Q: The target is the gamma subunit of sarcosine oxidase from Alphaproteobacteria: MFKLIPQMPLGGVSKSWAGLNIAEVFSGELVSVAFDDDNSKKLNTRFKKKYGVVPPGPNTFVSIQGGSAFWSGQNQLMLLLDGENINADKDVAIKLDGLAYTSLQSDSWASLTVGGERVYDVLERFTALDLRQPRDGFAARSSAHHMAVFILKLSKTKFHLLTPRSSAQSFYDALCHTADNVI

The starting nanobody, numbered sequentially, is: EVQLQASGGGFVQPGGSLRLSCAASGYDLSGSRMGWFRQAPGKEREFVSAISSSSPPRTYYADSVKGRFTISRDNSKNTVYLQMNSLRAEDTATYYCAPLLVAWFETDPELYPYWGQGTQVTVSS

Structure prediction before any mutation:
């Protein structure tokens, strides 16, 4: 039986250590949303109407109708939308009443989960961010080993990392090497 | 604010069947990924099944229920179902439904932010 799902950037890699798992996931359709300052109040109202909550503020992500959203910069958001839809960016633009510019980003990023009892022992060696203090729903743009990453804190013991597809293998290898050295 | 109601539990003999329902008020399930969990006394909640919001939906099952349980949804009724066939004594538990926080399949109960009241399923051997 053939899978009809596109191959993930790293082919679905996964590796486990005592108290830690790192795995590639298919995170759904990723849509960038950018808007002008002049539209921000109208966008906030429309977004709440269509997605059920106000857009995430700095360093946060939130659950929305049909997925989640994280803050990605001033007047910029990323939406992670369930399902497979090559027109997800166009659908978001329509839902937001033309108040935002949208782009499909699904093929530009790789998604990894990192979780377990030892997750902070590994991540604190991998990035300079303090990940213990923030509550669930923390999101940050950062870098690790000179590679860009979005870090989403899903729970006390689990994180979703998004890194550019072009460097995803190097990112995964560096993360696994860090885990090898700490555990 | 969000009210999830699991129902349809009861007493059944081994080999019997039950159909559980998960309905929501104040929350539109049609856009949500949903999961079923169960908890027997003195045990941790364990994953049973999950369904995506996509069309057609993707379904996921714990190995212990695969082939016996079927998850489905009816968005027109704002309801998710769990059809449980060939029930065993080991299936005795309180069953809960909850929305999934992330876009991918997950079994970690911490990624399901809201829990309703459960419904008791008792399989007597």
């Amino acid at each position: 039986m053939f899978k009809l799902i596109p191959q993930m950037p790293l082919g679905g890699v996964s590796k486990s250590w005592a108290g830690l798992n790192i795995a590639e996931v298919f995170s759904g359709e990723l849509v960038s949303v950018a808007f002008d300052d002049d539209n921000s109040k109208k966008l906030n109202t429309r977004f709440k109407k269509k997605y059920g909550v106000v857009p995430p503020g700095p360093n946060t992500f939130v659950s929305i109708q049909g997925g989640s959203a994280f803050w990605s910069g001033q007047n910029q958001l990323m939406l992670l939308l369930d399902g497979e839809n090559i027109n997800a960016d166009k659908d978001v633009a329509i839902k937001l009443d033309g108040l935002a510019y949208t782009s499909l980003q699904s093929d530009s990023w790789a998604s990894l989960t990192v979780g377990g009892e030892r997750v902070y022992d590994v991540l604190e060696r991998f990035t300079a961010l303090d990940l213990r203090q923030p509550r669930d729903g923390f999101a940050a743009r950062s870098s690790a080993h000179h590679m860009a990453v979005f870090i989403l804190k899903l729970s006390k013991t689990k994180f979703h990392l998004l890194t550019p597809r072009s460097s995803a293998q190097s990112f995964y290898d560096a993360l696994c090497h860090t885990a090898d050295n700490v555990i | 604010e969000v009210q999830l109601q699991a129902s349809g539990g009861g007493f059944v003999q081994p080999g019997g069947s039950l159909r559980l329902s998960c309905a929501a008020s104040g929350y539109d399930l049609s856009g949500s990924r949903m999961g079923w969990f169960r908890q027997a006394p003195g045990k941790e909640r364990e994953f049973v099944s999950a369904i995506s919001s996509s069309s057609p939906p993707r379904t996921y099952y714990a190995d212990s229920v695969k082939g016996r349980f079927t998850i489905s949804r009816d968005n027109s009724k704002n309801t998710v179902y769990l059809q449980m066939n060939s029930l065993r004594a080991e299936d005795t538990a309180t069953y809960y439904c909850a929305p999934l926080l992330v876009a991918w399949f997950e079994t970690d109960p911490e990624l399901y932010p809201y829990w309703g009241q459960g419904t008791q399923v008792t399989v007597s051997s």

A: Every structure and outcome here is computed, and none is measured.

Q: What does R33->A do in CDR1, where the arginine has no reliably modelled contacts?

A: Predicted affinity decreases, so the starting design remains the current lead. Neither version docks convincingly, leaving the cause unclear.

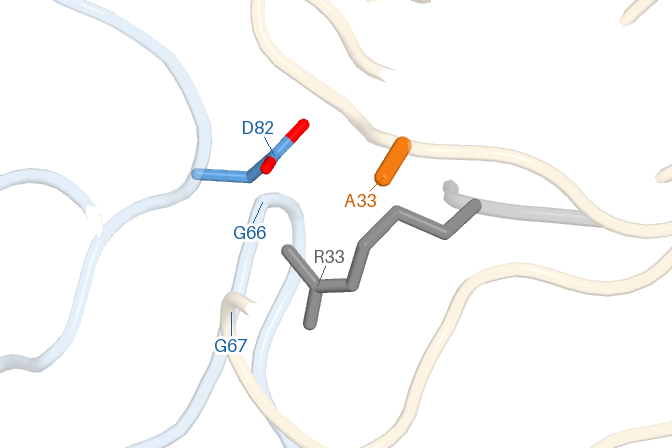
R33->A near target G66, G67 and D82, with the old side chain gray, the new one orange and target residues blue. Each close-up shows one of several predicted models, with close polar atoms joined by dashes; the text goes by what most predictions agree on, which may be fewer bonds.

Q: And R33->K, keeping that positive charge?

A: Predicted binding is essentially unchanged, and the placement is still uncertain. The current lead keeps R33.

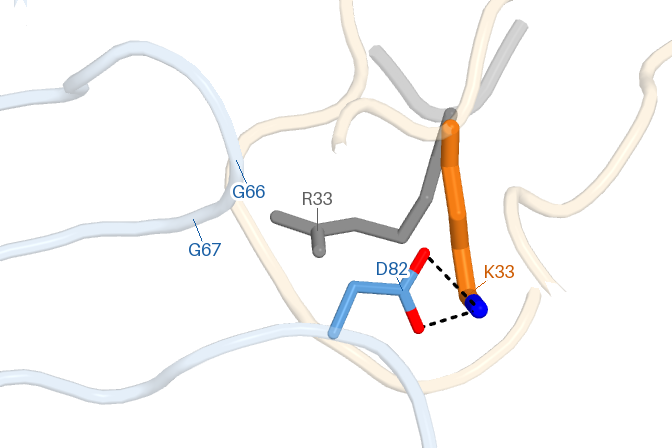
R33->K near target G66, G67 and D82.

Q: What about G31->I + L101->R, in CDR1 and CDR3, where neither residue has a dependable partner?

A: This candidate is predicted to bind more tightly and becomes the current lead. A defined pose appears, with I31 against target G52, S63, I64 and Q65, and R101 against target F61. Isoleucine plausibly supplies packing surface that glycine lacks, but neither swap can be credited alone.

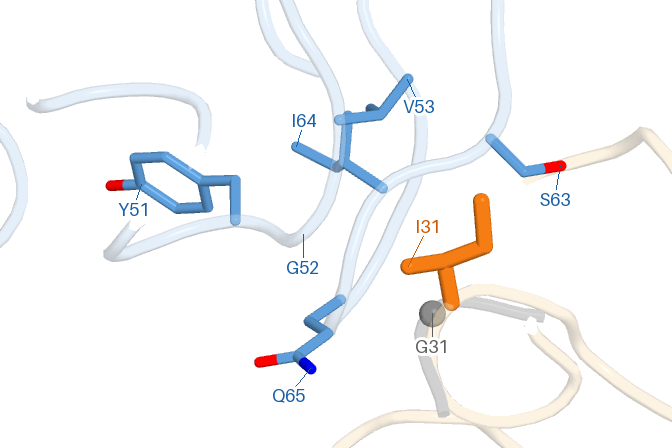
G31->I, with the old binder overlaid on the new pose, near target Y51, G52, S63, I64 and Q65.

Q: In CDR3, E110 touches target S155 and hydrogen-bonds to T157, while L111 rests on target L154 and K158. How does E110->L + L111->Q fare?

A: Predicted affinity decreases sharply, and no reliable pose remains. Losing a hydrogen-bonding group and making a hydrophobic contact polar could both contribute.

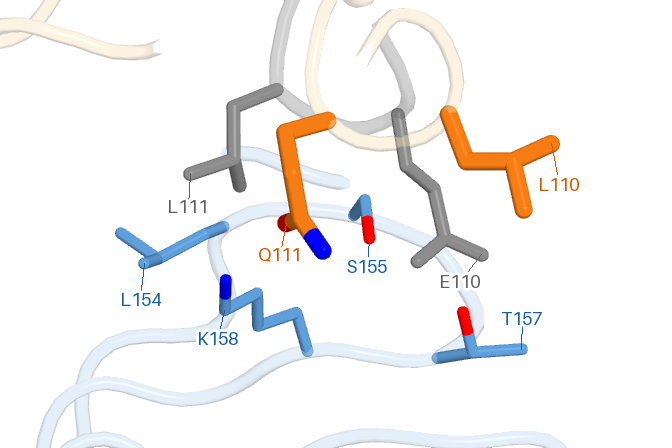
E110->L + L111->Q, overlaid on the earlier pose, near target L154, S155, T157 and K158.

Q: What of I31->N + E110->Q, changing the residues that meet target G52 and S63 to Q65, and target S155 and T157?

A: The pair is predicted to weaken binding, and the docking becomes uncertain. Asparagine offers less nonpolar surface and glutamine removes a charge; either might matter.

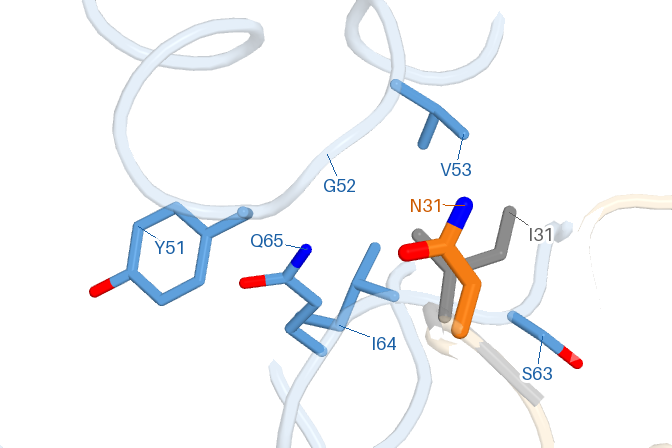
I31->N near target Y51, G52, S63, I64 and Q65.

Q: R58 in CDR2 only grazes target G83. What if R58->S + E110->L alters it along with the partner of target T157?

A: The predicted effect is negative, with no trustworthy pose. Leucine cannot make the glutamate's hydrogen bond, a possible cause, though E110 is not changed alone.

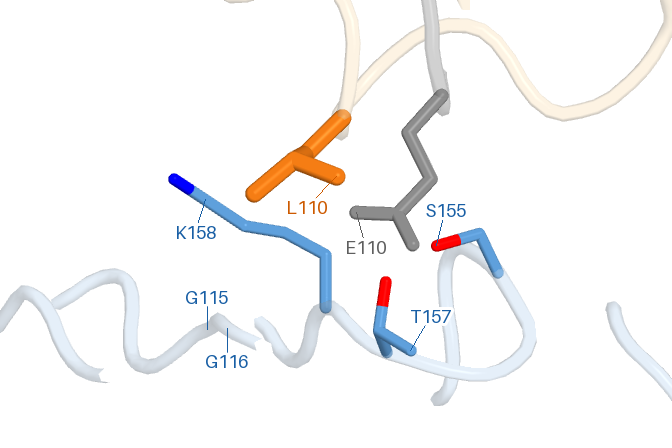
E110->L near target S155, T157 and K158.

Q: And E106->T + L111->M in CDR3? E106 brushes target K158, and L111 lies against target L154 and K158.

A: This candidate is predicted to bind more weakly and has no settled placement. The patch may prefer a branched leucine, or an acid near its lysine.

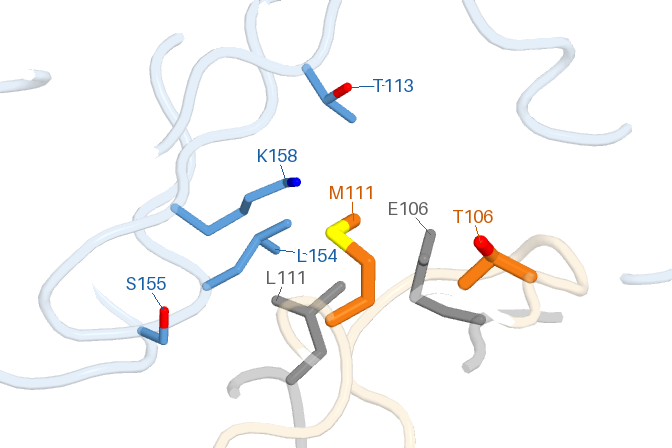
E106->T + L111->M near target T113, L154, S155 and K158.

Q: R33 now forms a salt bridge with target D82, and P113 in CDR3 just reaches target D136. What does R33->A + P113->A do?

A: Predicted affinity increases, making this the current lead. Neither alanine holds a steady contact, but binder S52 gains a hydrogen bond to target D82 and binder A103 meets target G67, while binder W104 leaves target V25 and T113. The loops may be freer to resettle. R33->A alone is unfavorable in the starting design, so the altered background or P113->A probably matters.

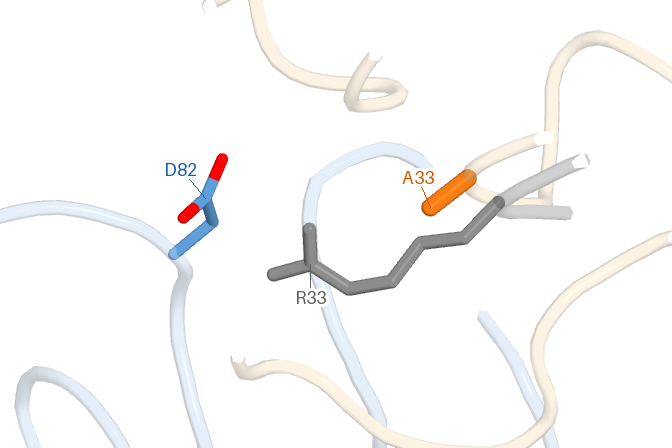
R33->A near target D82.

Q: S54 in CDR2 touches and hydrogen-bonds to target D82, and R101 now bonds to the backbone of target L154. How about S54->D + R101->Y?

A: It is predicted to be very harmful, leaving no credible pose. Aspartate may repel target D82, and tyrosine may fail to reproduce the arginine's bond.

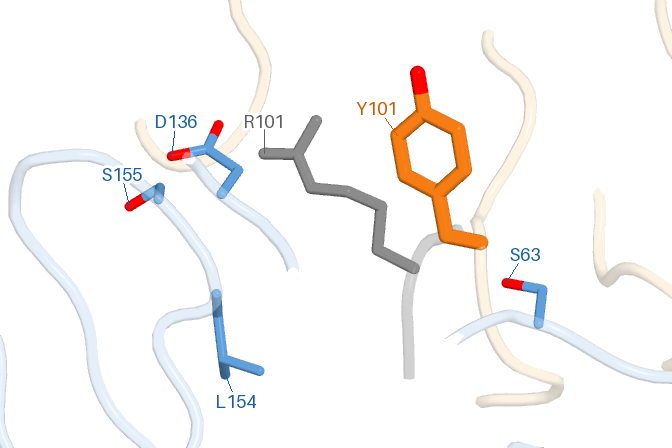
R101->Y, overlaid on the earlier pose, near target S63, D136, L154 and S155.

Q: R58 and CDR3's D108 form salt bridges with target D82 and K158, respectively. What follows from R58->L + D108->E?

A: Binding is predicted to weaken. E108 keeps its bridge, whereas L58 merely leans on target D82. Replacing a charge partner with a hydrocarbon is the likely cost.

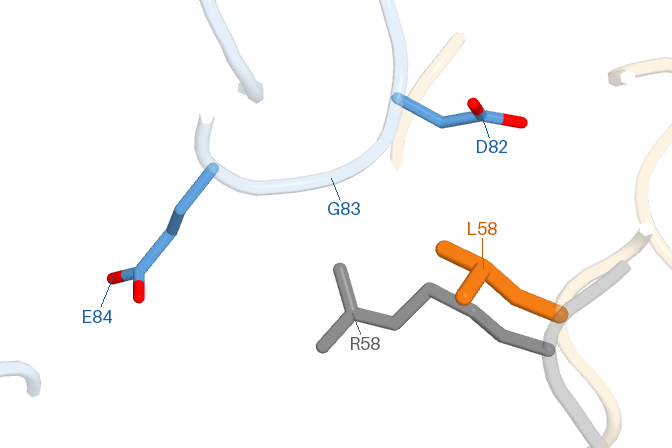
R58->L near target D82, G83 and E84.

Q: What about Y27->N + R101->D? Y27 in CDR1 skims target S63, and R101 bonds to the backbone of target L154.

A: The predicted effect is strongly negative, and the pose becomes unreliable. Aspartate cannot donate a hydrogen bond to a backbone carbonyl as arginine can, though losing the aromatic ring may also count.

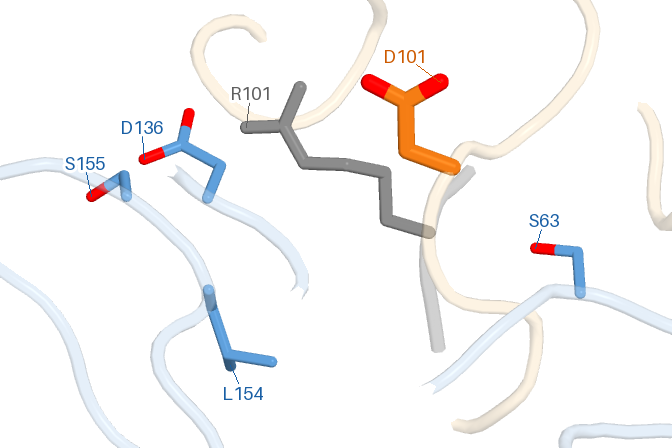
R101->D near target S63, D136, L154 and S155.

Q: L100 in CDR3 makes only glancing contact with target S63. What does L100->P do?

A: It is predicted to strengthen binding greatly and joins the current lead. P100 has no steady target contact, but the pose shifts: binder Y27 settles against target Q65, which also hydrogen-bonds to the backbones of binder G26 and D28. Binder I31 leaves target G52, and binder S52 and S53 lose bonds to target D82 and G66, respectively. Proline restricts the backbone, so it may act by shaping CDR3.

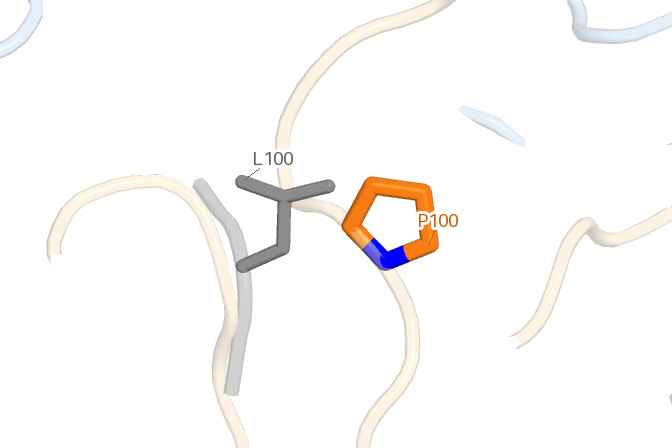
L100->P, with no target residue close enough to draw.

Q: I31 now nestles among target Y51, Q65, G66 and K95. How does I31->Y compare?

A: Predicted affinity decreases. Of those partners, tyrosine keeps only K95, and new hydrogen bonds elsewhere, to target G66, D82 and E84, apparently do not compensate. The ring may be too bulky for this niche.

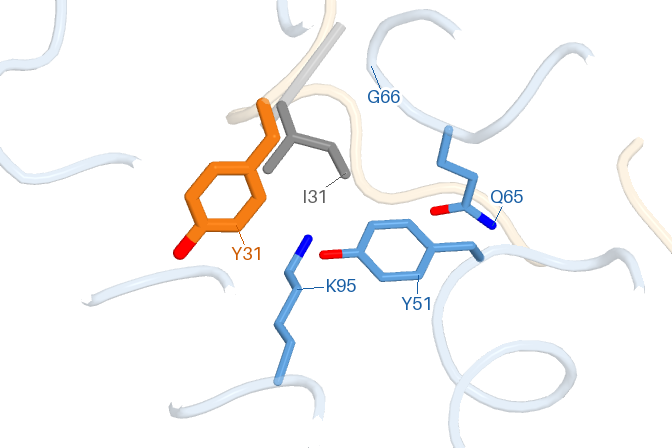
I31->Y near target Y51, Q65, G66 and K95.

Q: And Y27->D + I31->F, changing that same isoleucine and the tyrosine lying on target Q65?

A: This candidate is predicted to bind much more weakly. F31 retains only target K95, again suggesting that a ring fits poorly, and D27 hardly reaches target Q65. Backbone bonds from binder G26 to target Q65, binder S54 to target E84 and binder A103 to target G28 disappear, despite new contacts with target D82 and S27.

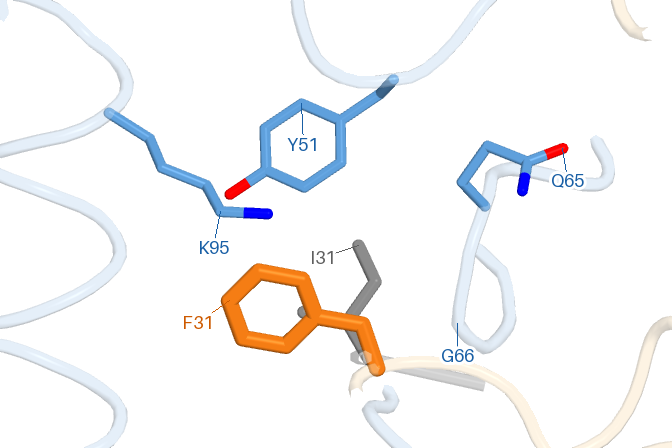
I31->F near target Y51, Q65, G66 and K95.

Q: V102 in CDR3 sits against target L154. What happens with V102->I?

A: The swap is predicted to be harmful. I102 still meets target L154, and the binder's backbone gains bonds to target D82 and S63. However, binder A103 loses its backbone bond with target G28, and binder E110 leaves target S155. The extra carbon may nudge the loop out of position.

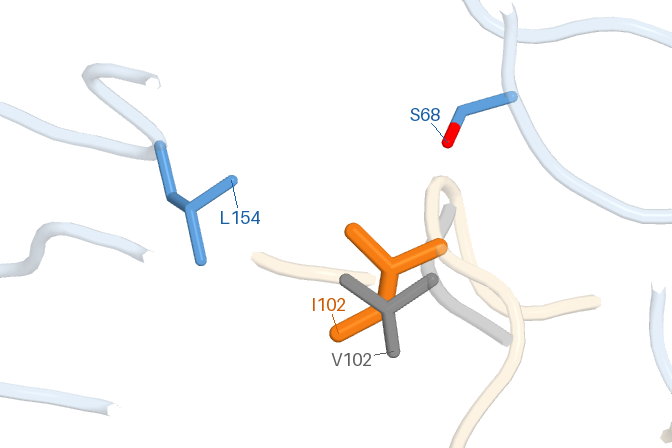
V102->I near target S68 and L154.

Q: W104 in CDR3 covers target V25, S27, T113, L154 and H160. What does I31->Y + W104->K do, also changing the isoleucine beside target Y51 and K95?

A: Predicted affinity decreases steeply, with no dependable pose. A flexible, charged lysine probably cannot replace the broad indole ring, and I31->Y is already unfavorable alone.

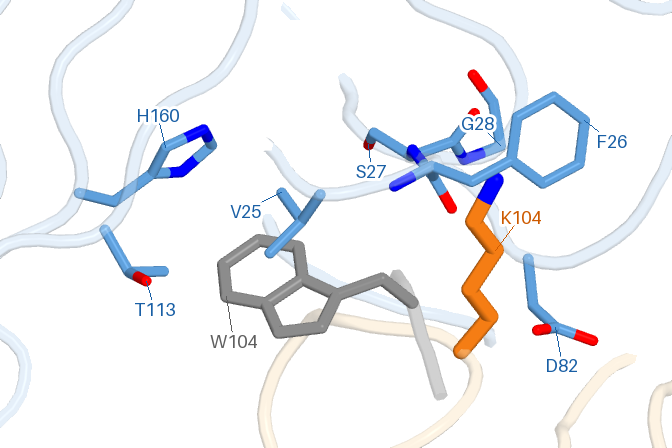
W104->K, overlaid on the earlier pose, near target V25, S27, T113 and H160.

Q: Which design comes out best overall?

A: The one carrying G31->I + R33->A + L100->P + L101->R + P113->A, which has a confidently modelled interface and is predicted to bind far more tightly than the start: EVQLQASGGGFVQPGGSLRLSCAASGYDLSISAMGWFRQAPGKEREFVSAISSSSPPRTYYADSVKGRFTISRDNSKNTVYLQMNSLRAEDTATYYCAPPRVAWFETDPELYAYWGQGTQVTVSS

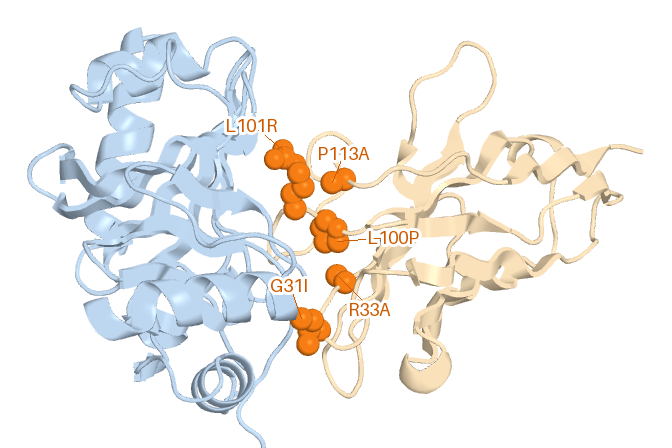
The whole final complex, with the target pale blue, the binder pale orange and side chains that differ from the start as orange spheres.

Q: What does this target want from a binder?

A: In CDR1, the predictions favor a branched aliphatic residue at 31, between target Y51 and K95, with Y27 and its neighboring backbone holding target Q65. In CDR2, they favor hydrogen-bonding serines at 53 and 54 and a positive residue at 58, facing the target's acidic D82 and E84.

In CDR3, they favor proline at 100, arginine at 101 for the backbone of target L154, compact V102 and A103, and a broad aromatic at 104. Acidic E106 and E110 and hydrophobic L111 meet the target's L154, S155 and K158 patch. Single swaps support the choices at 31, 100 and 102; the rest depend on paired swaps or modelled contacts.

The predictions argue against rings at 31, extra bulk at 102, acids at 54 or 101, and polar replacements for W104 or L111.